The binder covers a surface of proline- and glycine-rich loops, bordered by stretches of helix and strand, on a quercetin dioxygenase-like cupin family protein from Alphaproteobacteria. All structures and changes in binding described here come from computation, not measurement.

Target sequence: MTPAALAFALALAAPPSDPAAITIRRASDGPASIGVGQVAYLSPDGEQAMGQIVLVEAPGYRTPVHVHHRTDESFYVLSGQLTLHVGGGALVLGPGDYVFIPRGTPHAQGNTGEEPTRLLLSVSSGDFIGFFHAREELVKTSPPGHPDYGPRMRALSDVYDVENLAAPPF

Starting minibinder, 65 residues: MSDYEPLSEENQKKFEKVAQEIIAESYKKGKLLSADEILKILKEKIPGLPDEQYESLLDFFFLEV

Structure prediction before any mutation:
């Protein structure tokens, strides 16, 4: 057995993550990462019970009406405005406003204002944060206009508890 | 598998701009433009693509969350 093979095996067998391990993100770590249409990853990747990111939504960003069956979701508005479609109506939320969207609730969200919107997104399953990582990689290799874009986006949604129900309502 | 190439760098930049315009127009109307309306704009602004490639561009508006 070579030393390299042993070192690789030891790295793979690292002890389980200490749930008490502290993660710190400083605003100075990457101001460019908070630009238009970007995600700033806050919570650790992986199997955490809670996932948190900052979403930056350019003016005109909007989602389909969709549902998460296994994940609760919340938004806290840091800046700009958030348009939220639920229950047949739309709400506009501003800085300091908060919404909690229980699993099983059809909703759509976006930025119908003229300025970038920054949101603290929290989800009840940290694994869901993997959706954002996977979408970033998908778009690098199969951007809109690539033959695999649609099929890969649909497959990604299936993996990450995203069920699209209708076109963006706004 | 694909039988057409991904967008050129030039056409990718055109698509980004056109998508922003489509979203802005949809906002003014109070709803997203229909697939037929979006397709018409895409063909006008980014002509000469295979029909199947326009469908991939359309998916951007209906699958992104």

Each step mutates the working design, the best variant so far, and is compared with it.

## Step 1: F15K+L32V

F15K+L32V is predicted to bind far worse. Binder F15, in helix 1, rests on target P144, and binder L32, in a loop, on target P168. The variant cannot be placed reliably. Lost nonpolar contact with these prolines is a plausible cause, but the two mutations cannot be judged separately.

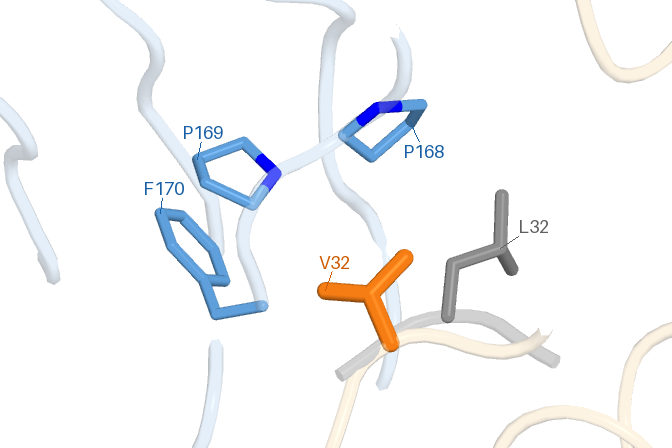
L32V laid onto the earlier pose, with the old side chain gray, the new one orange and target P168, P169 and F170 blue. In every panel, a dashed line is a polar contact in that particular model; the text goes by what most predictions agree on, which may be fewer bonds.

## Step 2: L63V

With L63V, predicted affinity decreases. This leucine in the binder's C-terminal tail lies against target G150, M153 and R154. The variant's placement is uncertain, but valine may be too short to span that patch.

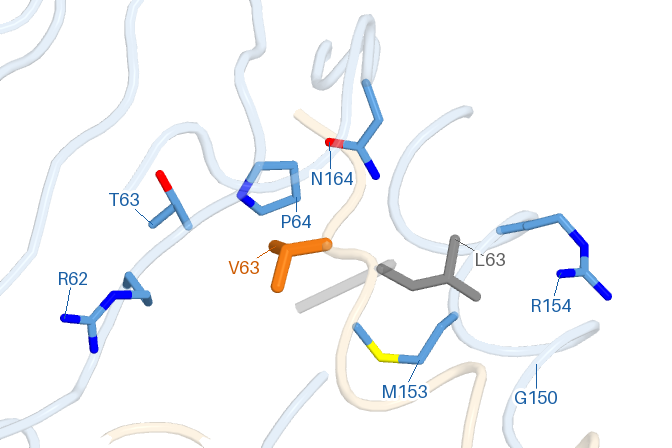
L63V laid onto the earlier pose, near target G150, M153 and R154.

## Step 3: K31I

K31I is inferior by the score. The binder's loop lysine only grazes target P169 and F170, and the variant has no dependable bound model, so contacts leave the loss unexplained.

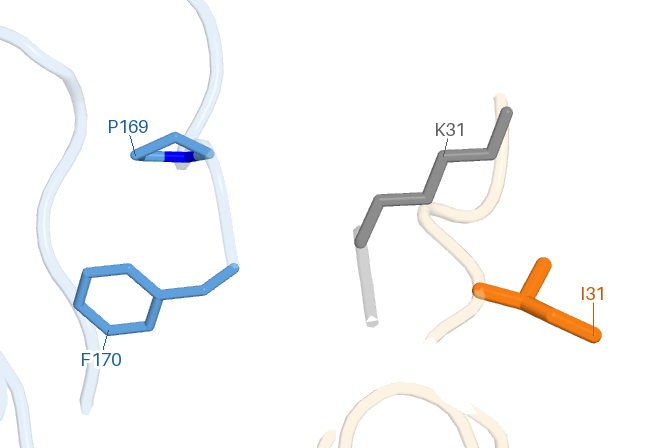
K31I superimposed on the earlier pose, beside target P169 and F170.

## Step 4: Q53Y+E64N

Q53Y+E64N is predicted to stabilize the complex and becomes the working design. In helix 3, binder Q53 hydrogen-bonds to the backbone of target G145, whereas Y53 lies against target P147, a favorable pairing of aromatic ring and proline. In the tail, binder N64 replaces a salt bridge to target R135 with a hydrogen bond and also meets target Y61.

Elsewhere, binder L7, K31 and E52 gain contact with target G145, F170 and P147, respectively, while binder F15 and L57 loosen from target P144. Neither mutation can be credited alone.

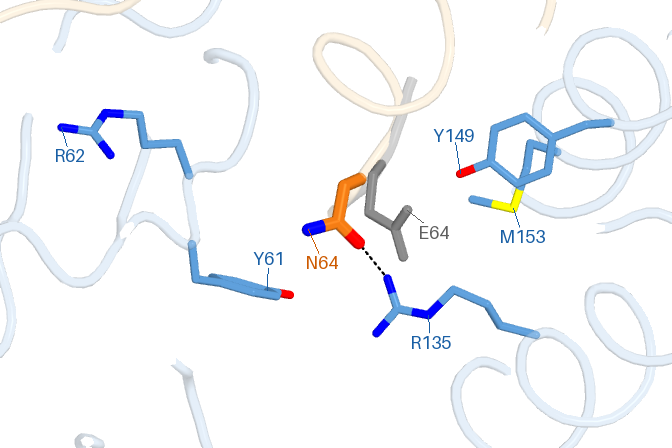
E64N with target Y61, R62 and R135.

## Step 5: F61T

Predicted binding is sharply reduced by F61T. Binder F61, in helix 3, merely brushes target P168, too little to explain the loss. No reliable pose emerges; the ring may support the binder's own fold, which a small, β-branched threonine could weaken.

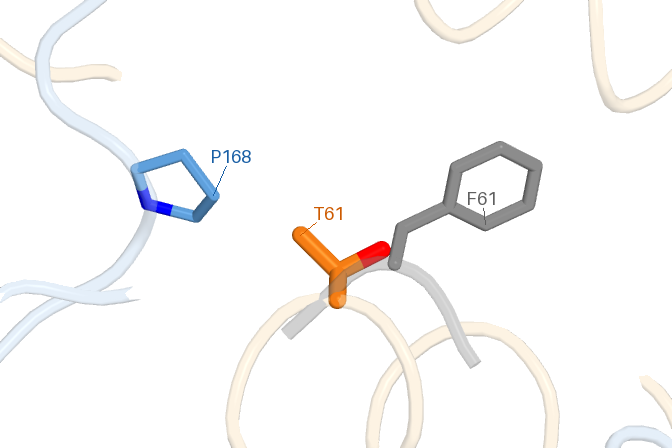
F61T beside target P168.

## Step 6: V65L

V65L is predicted to bind worse. The binder's last residue keeps its backbone hydrogen bonds to target Y61 and R135 and its contact with target H66 and V162, but trades target P64 for F131. Despite gains at binder L57 and N64, binder L7, K31 and Y53 lose their packing, suggesting that the longer side chain shifts the wider fit.

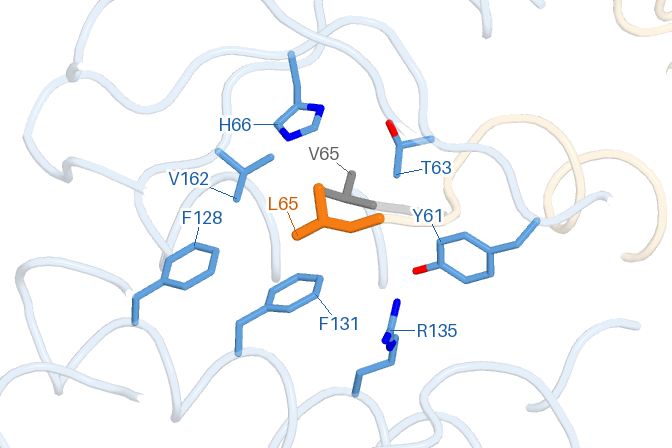
V65L among target Y61, H66, F131, R135 and V162.

## Step 7: M1R

Predicted affinity increases with M1R, which is carried forward. Old and new side chains alike only skim target D148. Binder L32 gains contact with target R62, and binder L63 loses target M153. Attraction between arginine and aspartate may help, although no salt bridge is modelled.

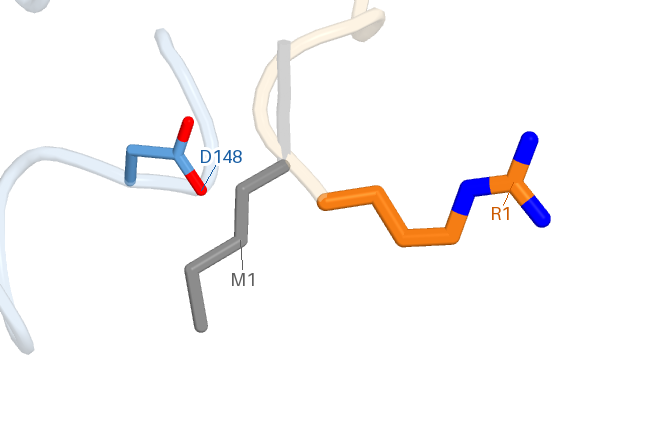
M1R near target D148.

## Step 8: F15Y

F15Y is predicted to destabilize the complex severely. Binder F15 now sits at the fringe of target P144, and the tyrosine variant cannot be positioned with confidence. The added hydroxyl may be poorly accommodated in nonpolar surroundings.

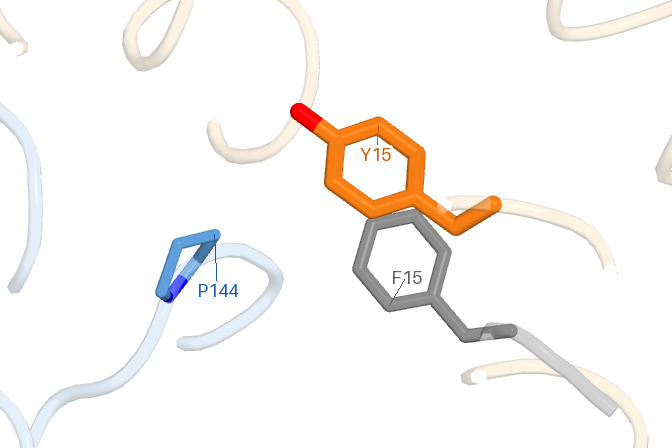
F15Y beside target P144.

## Step 9: F15W

F15W is superior by the score and joins the working design. Tryptophan restores close contact with target P144. Binder L63 also regains target M153, while binder S56 loses packing against target H146. Given the tyrosine result, the benefit probably comes from the broad indole face rather than from added size alone.

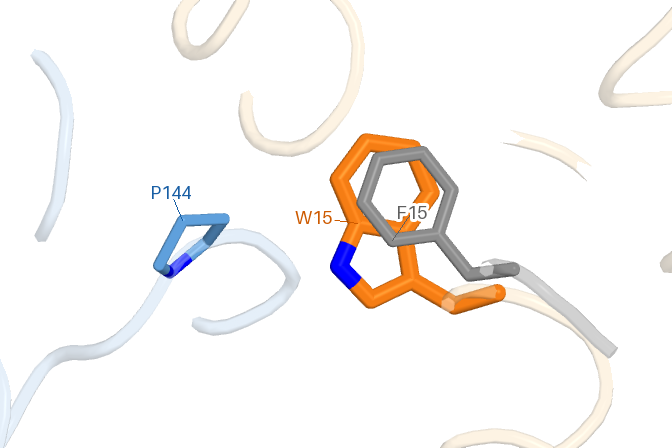
F15W beside target P144.

## Step 10: S56Y

With S56Y, predicted affinity decreases steeply. Binder S56, in helix 3, sits against target G145 and hydrogen-bonds to the backbone of G145 and H146. The variant yields no trustworthy pose; tyrosine is probably too bulky for so close an approach.

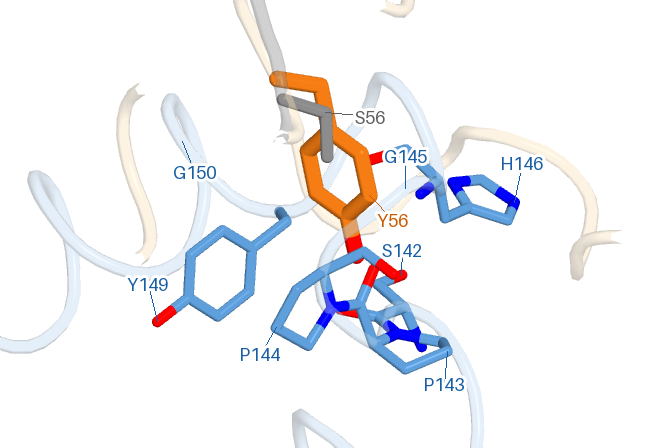
S56Y laid onto the earlier pose, near target P144, G145 and H146.

## Step 11: L7W+S56V

L7W+S56V is far inferior by the score. Binder L7, in the N-terminal loop, and binder S56 both touch target G145, and the variant's placement is uncertain. Valine lacks serine's hydrogen-bonding hydroxyl, and tryptophan may crowd the target loop. Either could be responsible.

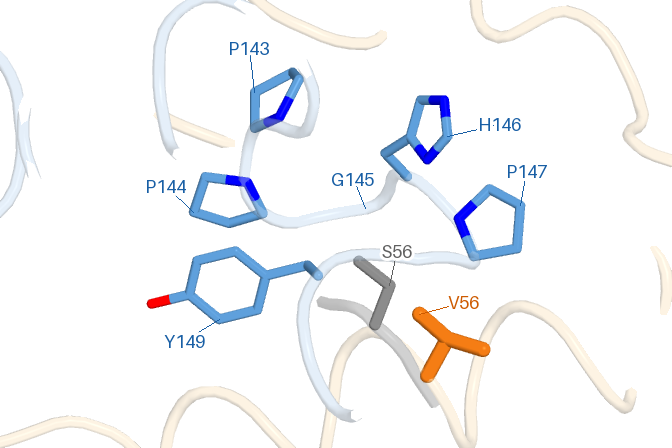
S56V near target G145, H146 and P147.

## Step 12: Y4Q+F62D

Y4Q+F62D is predicted to bind much worse. Binder Y4 lies across target H146 and P147, whereas Q4 offers only a backbone hydrogen bond to H146. Binder F62, in helix 3, covers target A167 and P168, whereas D62 hardly reaches the target. New contacts from binder P6, L57 and F60 apparently cannot offset the loss of both rings.

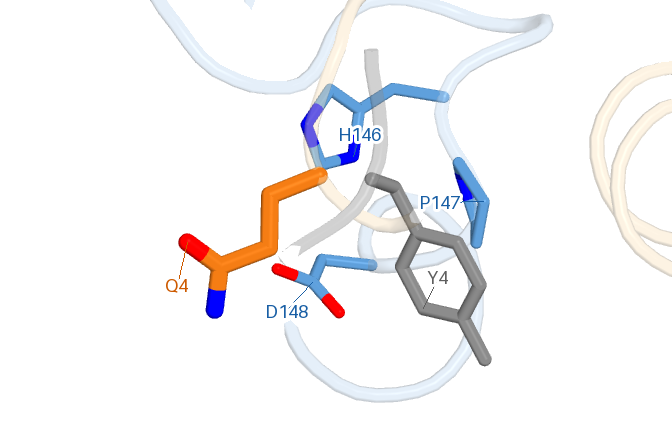
Y4Q with target H146, P147 and D148.

## Step 13: F60L

Predicted binding is greatly reduced with F60L. Binder F60, in helix 3, rests on target P144, and the variant has no reliable bound arrangement. Since leucine is also hydrophobic, the ring's size or flat shape seems to matter.

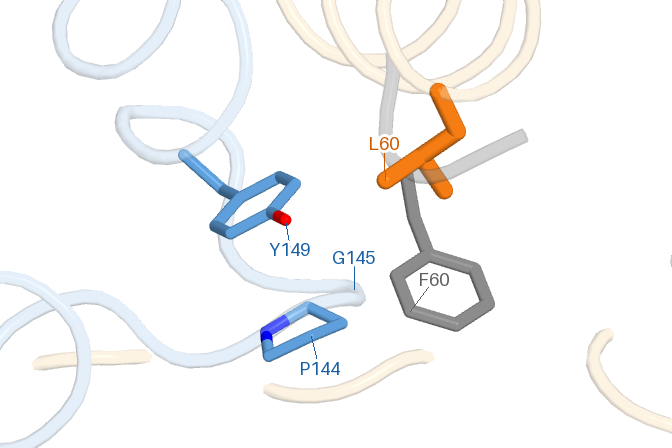
F60L near target P144, G145 and Y149.

## Step 14: Y27I

Y27I is predicted to bind better and is kept. In helix 1, binder Y27 touches target T112 and hydrogen-bonds to the backbone of target G113. Isoleucine settles instead on target P59 and G60, while binder V65 gains target F131. A compact nonpolar fit appears to outweigh the lost hydrogen bond.

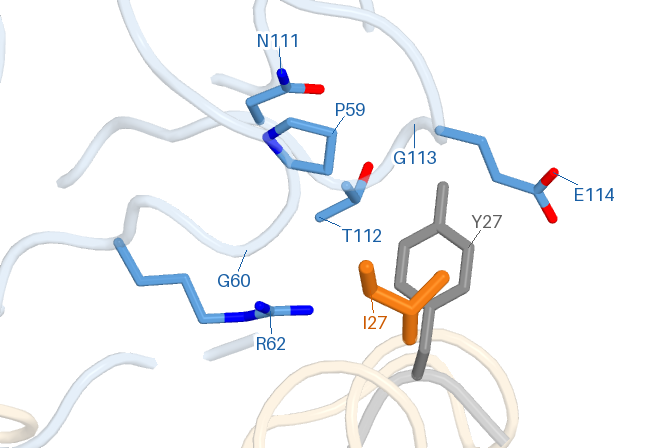
Y27I among target P59, G60, T112 and G113.

## Step 15: L32G+Y53Q

L32G+Y53Q is predicted to destabilize the complex strongly. Binder G32 gives up leucine's contact with target P168, and its backbone hydrogen bond moves from target F170 to P169. Binder Q53 leaves target P147 for a hydrogen bond to the G145 backbone. Binder L7 and I27 also lose their packing, despite gains elsewhere. Lost proline contacts and a more flexible loop may both contribute.

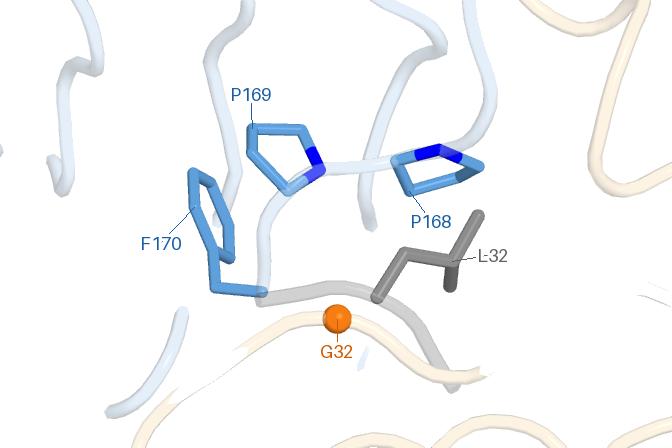
L32G near target P168, P169 and F170, with the old binder laid onto the new pose.

## Step 16: I23L+S26D

Predicted affinity decreases sharply with I23L+S26D. In helix 1, binder L23 makes closer contact with target G60, while binder D26, like the serine, only grazes target R62. Binder K31 loses its packing against target F170, and binder L32 its backbone hydrogen bond there, so the harm may be indirect, through the neighboring binder loop.

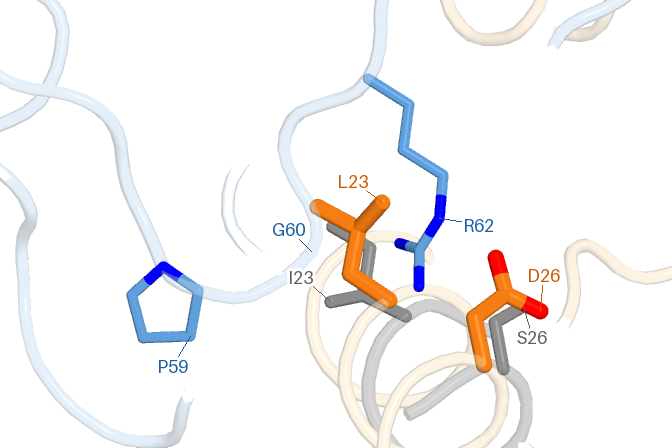
I23L+S26D near target P59, G60 and R62.

## Step 17: K31M

K31M is far inferior by the score. Binder K31 lies against target F170, whereas M31 meets target V56, A58 and P116 in a different binding pose. Together with K31I, this suggests that a purely nonpolar side chain cannot replace lysine here.

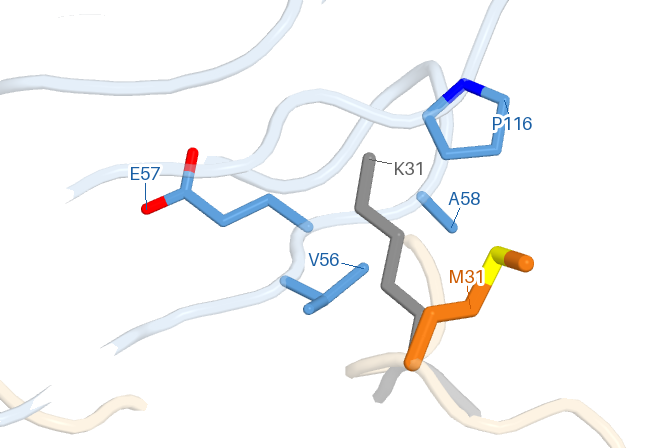
K31M near target V56, A58 and P116, with the old binder laid onto the new pose.

## The final design and what the target favors

The best design is that of step 14. It carries M1R+F15W+Y27I+Q53Y+E64N, has a confidently modelled interface and is predicted to bind far better than the start.

Final sequence: RSDYEPLSEENQKKWEKVAQEIIAESIKKGKLLSADEILKILKEKIPGLPDEYYESLLDFFFLNV

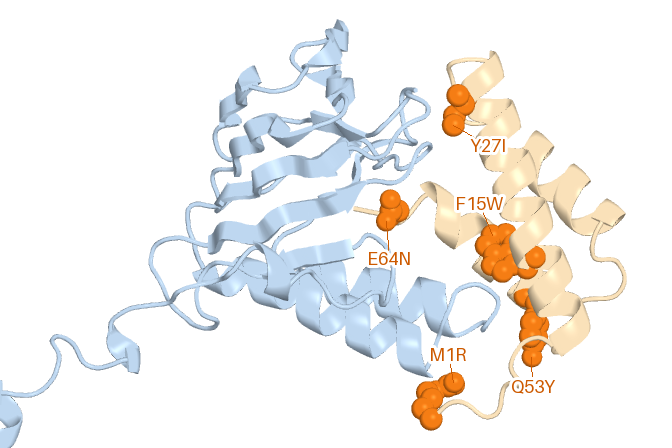
The final complex, with the target pale blue, the binder pale orange and side chains that differ from the start as orange spheres.

The predictions favor aromatic side chains around the target's P144–P147 loop: binder W15 and F60 on P144, and binder Y4 and Y53 on P147, although the latter two are varied only alongside other mutations. Between the prolines, the small binder S56 hydrogen-bonds to the target backbone. Along target A167–F170, they favor retaining binder K31, L32 and F62, and against target P59 and G60, a compact binder I27.

In the binder's tail, the preferred model has L63 against the helix bearing target M153, polar N64 bonding to the backbone of target R62, and V65 in the pocket lined by target H66, F131 and V162. Arginine is favored at binder position 1, near target D148. Binder D59 forms a salt bridge with target R154, though its contribution is untested.

In the binder, the predictions argue against lysine or tyrosine at 15, bulk at 56, nonpolar replacements at 31, shortening L63 or lengthening V65. They also disfavor removing the rings of F60 and F61, even though F61 scarcely meets the target.